The target is the molybdopterin synthase sulfur carrier subunit from Acetobacter, or possibly one domain of it: MSVTVLYFAALRERLGKSSETASLHDATTVGEWIAAQGRVDPALADAFAGSGAIRVAVNKTLADLHAPLTDGDELALFPPMTGG

The starting binder is a 124-residue nanobody: QVQLQESGGGLVQAGGSLKLSCTASGLDFFLYSMGWFRQIARKKREFVASISAIGGSTNYLDSVKGRFIISRDDAKNTLYLQMNSLKPEDTAVYYCAARGLLKGPLTEDEADYWGQGTQVTVSS

In silico complex, binder last:
Amino acid sequence: MSVTVLYFAALRERLGKSSETASLHDATTVGEWIAAQGRVDPALADAFAGSGAIRVAVNKTLADLHAPLTDGDELALFPPMTGG
Amino acid sequence: QVQLQESGGGLVQAGGSLKLSCTASGLDFFLYSMGWFRQIARKKREFVASISAIGGSTNYLDSVKGRFIISRDDAKNTLYLQMNSLKPEDTAVYYCAARGLLKGPLTEDEADYWGQGTQVTVSS
Repeated sequence: MSVTVLYFAALRERLGKSSETASLHDATTVGEWIAAQGRVDPALADAFAGSGAIRVAVNKTLADLHAPLTDGDELALFPPMTGG
Repeated sequence: QVQLQESGGGLVQAGGSLKLSCTASGLDFFLYSMGWFRQIARKKREFVASISAIGGSTNYLDSVKGRFIISRDDAKNTLYLQMNSLKPEDTAVYYCAARGLLKGPLTEDEADYWGQGTQVTVSS
């Protein structure tokens, strides 16, 4: 069970990667996945702790932490484009 | 409805200890950075300590480092502040605060939710 993760802009720079295929960790939502992946990826945990606002999209649709996440989904993480 | 409820405040002698708790309801606690702020009379509310939603990274006001320990128990939706070696200067109303992990760092100006506060009084 996996998810394709895309990192953009300052997140890409901070993490040193633009994409990866990651385990779902039995997560069912974006928020659950971020929490689980942060436990095994210290750079990701540090990025969320230290970065400004971060937005998420699932399969190219803007989403939030409660959005469903399933096998084969695409998860994009990016800072807001304007206003903060 | 999100609620943050502080407890554990009170009167303590200088050099003593207190442990504050903040119980959260109405939110997915594990998705929030949590922190403690304090307000000394007639002054702006100041940052005391924070703990991140992911990875558990902590930050402390310099004057409390080594004396205060922030922790969280995500299974109990509870944030803690262990306050040791208390000084009269620590006398304040202590507030629990929360900020969603996607919104950036928790600061006194950029918190999503606040508790109502608990009084800590340290007598000399």

The site takes in helical target residues around G31 to A35 and A45 to A49, the loop from G50 to I54, strand residue V56, and loop residues L65 and H66. The nanobody first meets it with F30 and L31 from CDR1, I54 from CDR2, and L101 and L102 from CDR3. Numbering runs sequentially along each chain and follows no antibody scheme.

Every structure and outcome here is computed, and none is confirmed by experiment. Each mutant is made from, and compared with, the incumbent, the best design so far.

## Mutant 1

Q: With F to Y at binder position 30, is predicted binding tightened or loosened?

A: Tightened, and greatly. In CDR1, F30 rests against target E32 and A35, while Y30 rests against A35 alone. Tyrosine keeps the ring and adds a hydroxyl, which may suit a spot beside a charged residue, but no new contact accounts for the gain. This mutant becomes the incumbent.

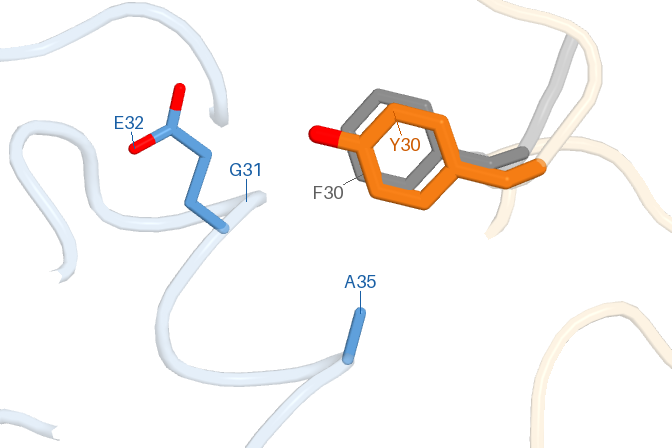
F to Y at binder position 30, with the old side chain gray, the new one orange, and target G31, E32 and A35 blue. These views use one predicted model apiece and draw its polar contacts as dashes; the discussion ignores those that don't recur across predictions.

## Mutant 2

Q: Is predicted binding preserved with S to V at binder position 57 and G to Y at 104?

A: No, it is sharply reduced. S57 in CDR2 only grazes target D46 and A49, and G104 in CDR3 skims target S51, G52 and A53. The mutant cannot be placed reliably on the target. Tyrosine may be too bulky beside that loop, though either change could be responsible. Both are dropped.

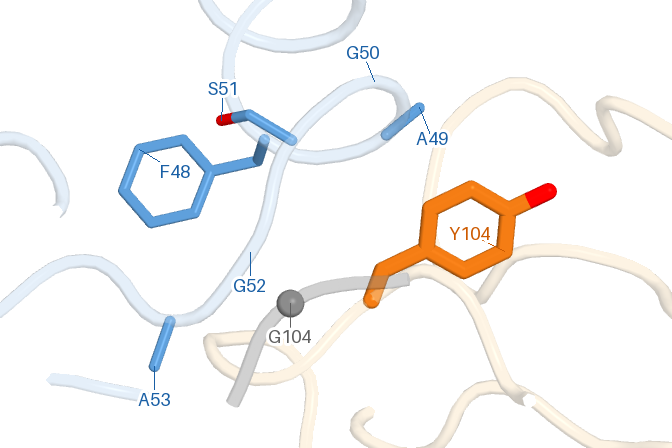
G to Y at binder position 104, with target F48 through A53.

## Mutant 3

Q: Up, down, or flat: predicted binding after K to V at binder position 103?

A: Far down. K103 in CDR3 hardly touches target A53, yet valine leaves the binding geometry uncertain. So faint a contact does not explain the loss. Perhaps a β-branched residue reshapes the loop next to binder L102. Lysine stays.

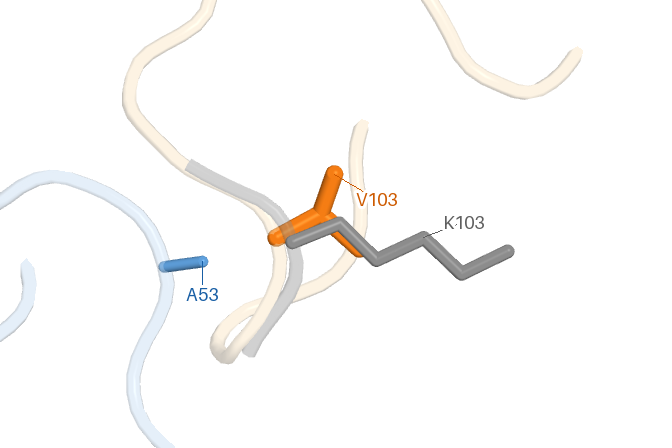
K to V at binder position 103, with target A53.

## Mutant 4

Q: Can a mutant with L to W at binder position 101 and G to T at 104 out-bind the incumbent in the prediction?

A: No, it falls far short. L101 sits against the hydrophobic target trio I34, F48 and L65, and G104 lies lightly along target S51 to A53. With both CDR3 residues enlarged, no dependable complex emerges. Crowding is plausible at either spot, and neither change is kept.

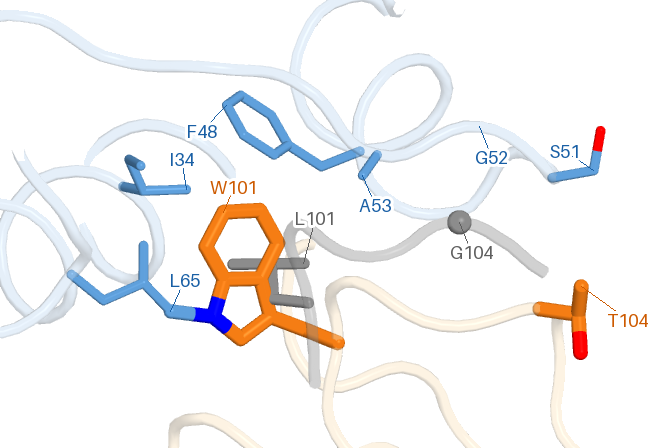
L to W at binder position 101 and G to T at 104, with target I34, F48, S51 to A53 and L65.

## Mutant 5

Q: With L to V at binder position 31 and L to E at 102, is modelled binding tightened or loosened?

A: Much loosened, by the look of it. L31 leans on target G31 and L65. L102 nestles among target F48, I54, V56 and L65, and its backbone hydrogen-bonds to that of target I54. The mutant has no clear placement. Valine shortens one contact residue and glutamate brings charge to a greasy patch, so either could hurt. Both leucines stay.

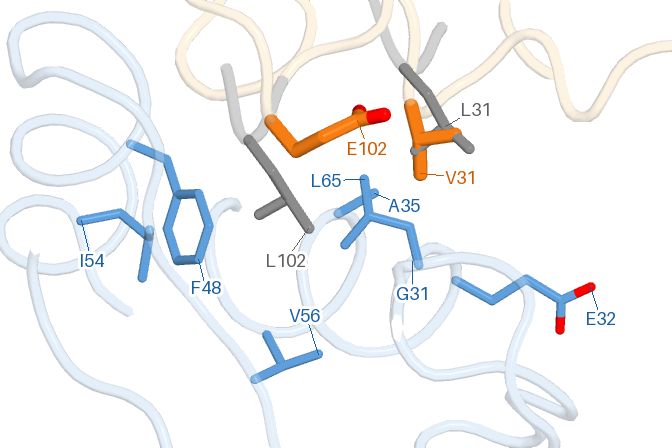
L to E at binder position 102 and L to V at 31, with target residues including G31, F48, I54, V56 and L65.

## Mutant 6

Q: Is predicted binding preserved with L to N at binder position 31 alone?

A: No, it drops steeply. The leucine's contacts with target G31 and L65 give way to an unresolved interface. Asparagine is close to leucine in size but polar, which suggests that this spot needs a nonpolar surface as well as a fit. The incumbent stands.

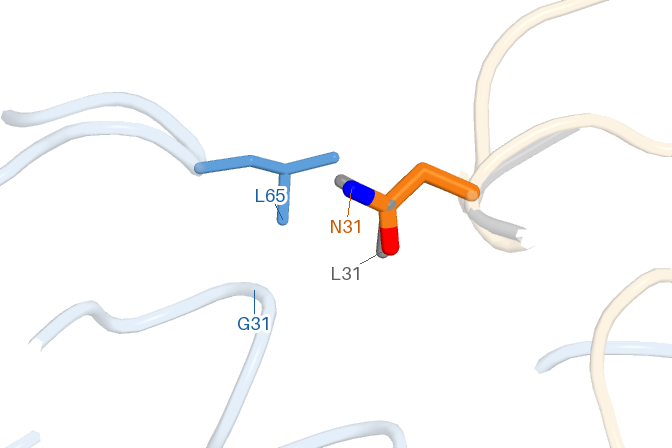
L to N at binder position 31, overlaid on the incumbent's pose, with target G31 and L65.

## Mutant 7

Q: Up, down, or flat: computed binding after L to Y at binder position 31 and S to V at 52?

A: Down, by a wide margin. L31 covers target G31 and L65, while S52 in CDR2 just brushes target A49. The mutant finds no convincing position. A ring may be too big where leucine lies against a helix, but the valine could also be to blame. Both are discarded.

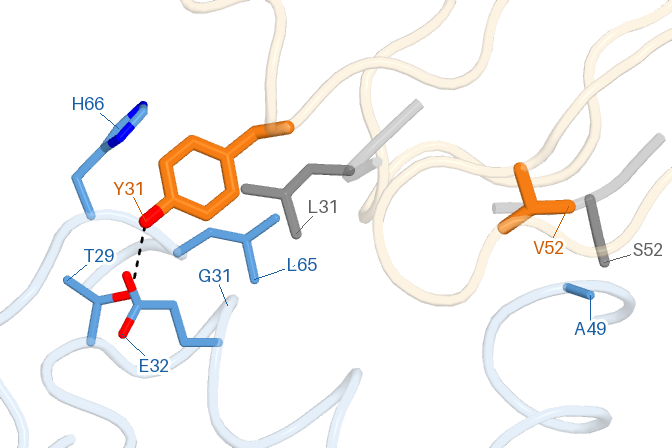
L to Y at binder position 31 and S to V at 52, with target residues including G31, A49 and L65.

## Mutant 8

Q: Is a mutant with L to F at binder position 102 expected to out-bind the incumbent?

A: No, it trails badly. Phenylalanine is hydrophobic too, yet the well-defined fit against target F48, I54, V56 and L65 is gone. The patch seems to select for shape, and a flat, rigid ring may also displace the backbone from its hydrogen bond with target I54. Leucine is retained.

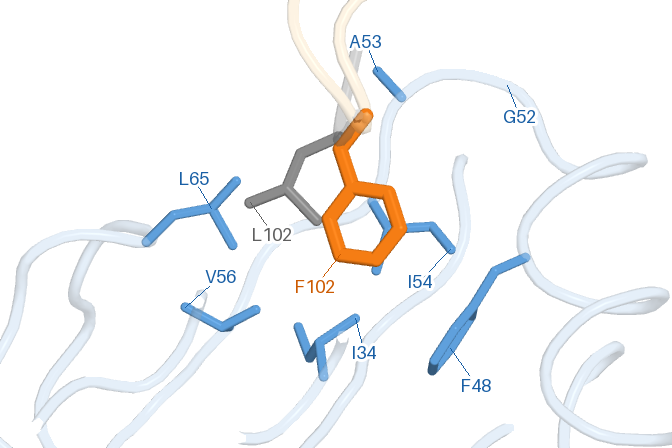
L to F at binder position 102, with target residues including F48, I54, V56 and L65.

## Mutant 9

Q: With D to T at binder position 28, is predicted binding tightened or loosened?

A: Loosened considerably. Both aspartate and threonine at this CDR1 position make only glancing contact with target H66, so the contacts leave the drop unexplained. The carboxylate may offer the histidine a polar partner that threonine cannot match. D28 stays.

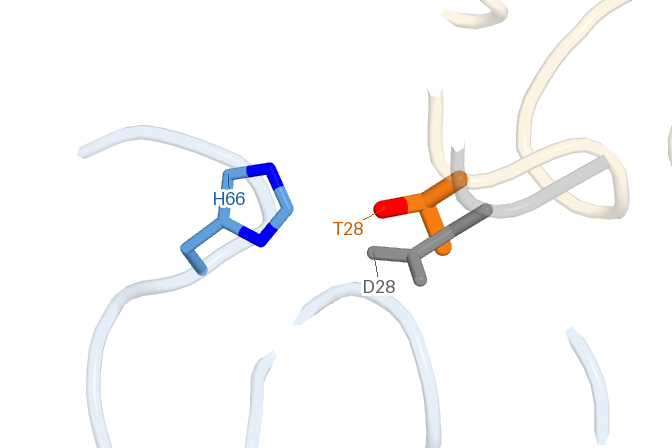
D to T at binder position 28, with target H66.

## Mutant 10

Q: Is modelled binding preserved with S to D at binder position 52?

A: No, it is heavily reduced. The aspartate grazes target A49 just as the serine does, but over in CDR3, binder L101 loses contact with target L65. A charge beside a nonpolar residue may nudge the whole nanobody out of position. The change is not kept.

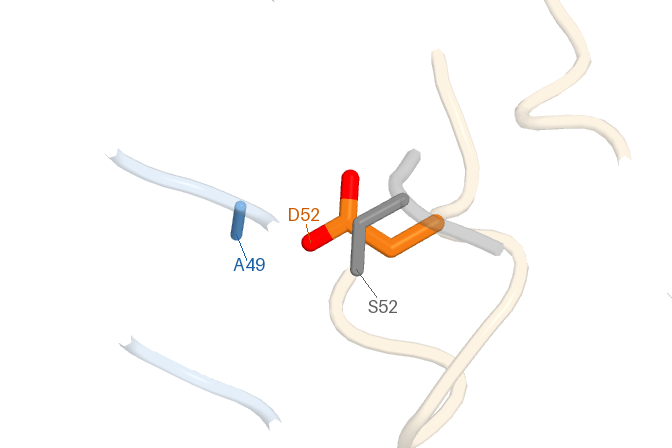
S to D at binder position 52, with target A49.

## Mutant 11

Q: Up, down, or flat: predicted binding after Y to D at binder position 30?

A: Steeply down. Y30 lies against target A35, whereas the aspartate mutant has no trustworthy docking. It gives up the ring and brings a negative charge near target E32, and both probably count against it. Tyrosine remains.

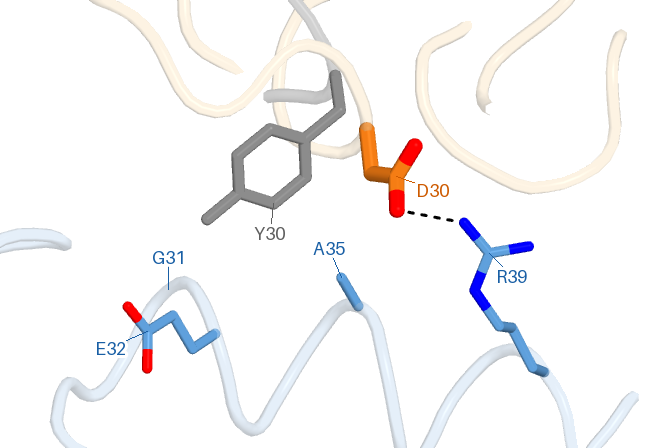
Y to D at binder position 30, with target G31, E32, A35 and R39.

## Mutant 12

Q: Can a mutant with L to S at binder position 31 and L to Y at 102 out-bind the incumbent in the model?

A: No, it lands far behind, with its placement in doubt. Serine offers little to cover target G31 and L65, and tyrosine brings a ring to the patch around target F48, I54 and V56. Their effects cannot be separated, though each echoes an earlier single change. Neither goes forward.

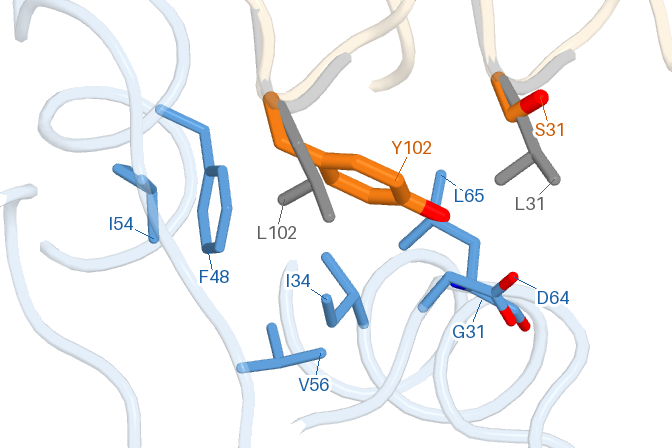
L to Y at binder position 102 and L to S at 31, overlaid on the incumbent's pose, with target residues including G31, F48, I54, V56 and L65.

## Mutant 13

Q: With G to N at binder position 56 and L to M at 101, is predicted binding tightened or loosened?

A: Tightened, by the look of it. G56 in CDR2 has no consistent partner, but N56 rests on target A45 and hydrogen-bonds to target D46. M101 keeps the leucine's contacts with target I34, F48 and L65, as a flexible nonpolar chain might. Binder I54 meanwhile lets go of target A35. The new polar contact is an appealing explanation, but neither change is tested alone. Both enter the new incumbent.

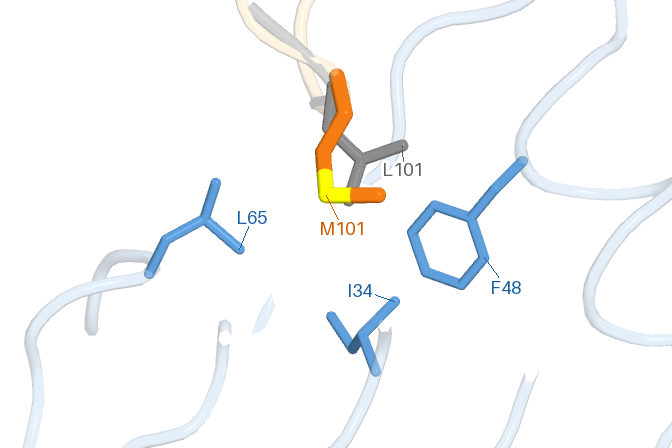
L to M at binder position 101, with target I34, F48 and L65.

## Mutant 14

Q: Is predicted binding preserved with Y to R at binder position 30?

A: No, it is greatly reduced. In the current incumbent, Y30 lies across target E32 and A35. Arginine trades that packing for a salt bridge with E32. Since both charges fare poorly here, aromatic cover of the helix seems to be worth more than an ion pair. Y30 is kept.

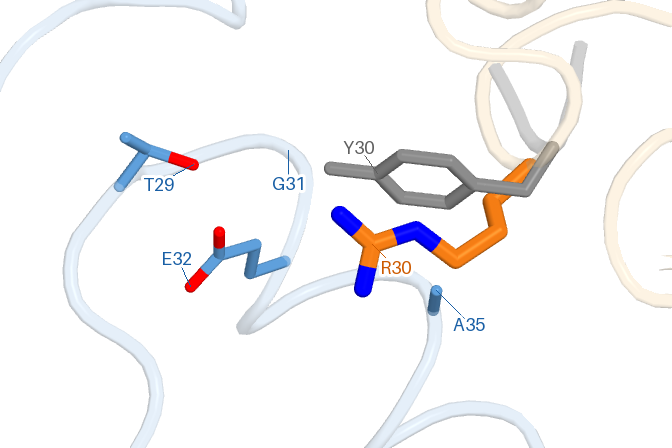
Y to R at binder position 30, with target T29, G31, E32 and A35.

## Mutant 15

Q: Up, down, or flat: expected binding after L to R at binder position 102?

A: A long way down. Leucine's seat among target F48, I54, V56 and L65 is replaced by an ill-defined complex. Arginine is long and charged, and this patch probably has neither the room nor a partner for it. The incumbent holds.

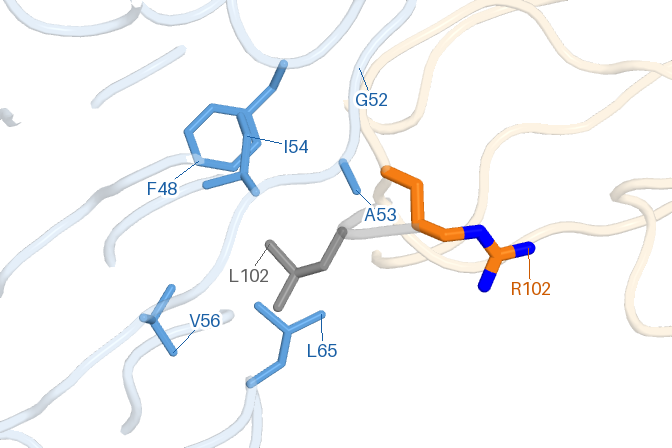
L to R at binder position 102, overlaid on the incumbent's pose, with target residues including F48, I54, V56 and L65.

## Mutant 16

Q: Can a mutant with I to L at binder position 54 and P to I at 105 out-bind the incumbent in the prediction?

A: Yes, it can. In CDR2, binder I54 touches target G38 and A45, while L54 spans A35 and A45. In CDR3, P105 meets target S51, while I105 lies against A49 and G50 and forms a backbone hydrogen bond with G50. Isoleucine has the backbone NH that proline lacks, which may permit that bond. Binder N56 also gains a hydrogen bond to the backbone of target A45. The credit cannot be divided, and both changes are carried forward.

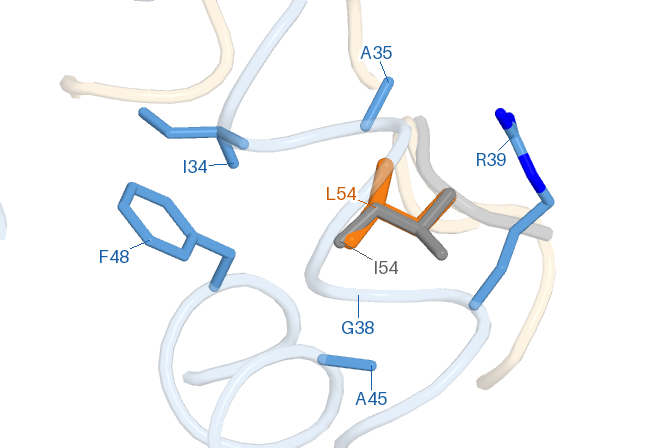
I to L at binder position 54, with target I34, A35, G38, R39, A45 and F48.

## Mutant 17

Q: With G to D at binder position 104 and I to L at 105, is modelled binding tightened or loosened?

A: Markedly loosened. G104 skims target G50 to A53, and I105 holds target A49 and G50, but the mutant settles into no credible arrangement. Aspartate may crowd the target loop, or leucine may fit less well. Both changes are dropped.

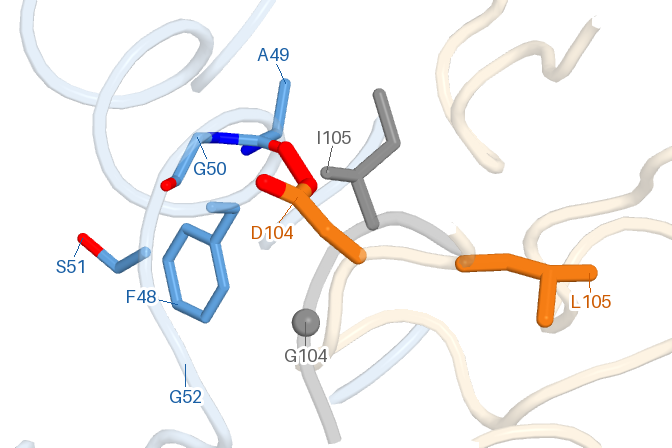
G to D at binder position 104 and I to L at 105, with target F48 through G52.

## The overall best

Mutant 16 is the best design, with a confidently modelled interface and predicted binding far above the start. It carries F to Y at position 30, I to L at 54, G to N at 56, L to M at 101 and P to I at 105.

Its sequence is: QVQLQESGGGLVQAGGSLKLSCTASGLDFYLYSMGWFRQIARKKREFVASISALGNSTNYLDSVKGRFIISRDDAKNTLYLQMNSLKPEDTAVYYCAARGMLKGILTEDEADYWGQGTQVTVSS

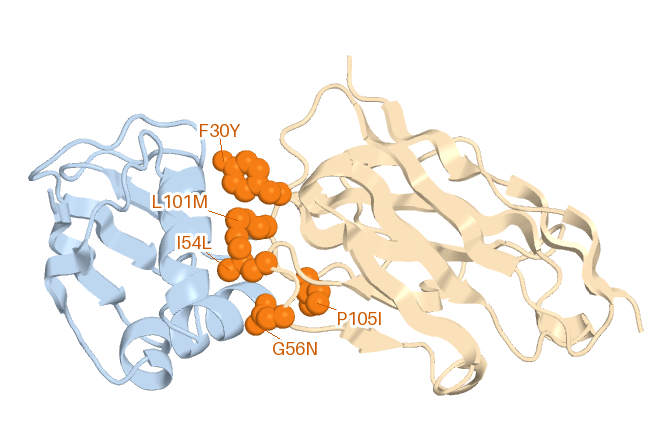
The final complex, with the target pale blue, the binder pale orange, and side chains that differ from the start as orange spheres.

## What this target wants

The predictions favor nonpolar, non-aromatic side chains over the target's I34, F48, I54, V56 and L65. Binder L102 is central, supplying both packing and a backbone hydrogen bond, and a ring or a charge there fares badly. Binder position 101 accommodates leucine or methionine, and position 31 does best with leucine.

Around that core, they favor binder Y30 over target E32 and A35, with charges avoided even when a salt bridge forms. They also favor two pairs tested only together: binder N56, hydrogen-bonded to target A45 and D46, with M101; and binder L54, between target A35 and A45, with I105, backbone-bonded to target G50.

Light contact does not make a position free to change. Binder D28 and S52, which in the final model hydrogen-bond to target H66 and rest on target A49 respectively, are best left alone, as is K103. Binder G104 is also safest as glycine, since every mutant that enlarges it is predicted to bind far worse, though always with a second change alongside.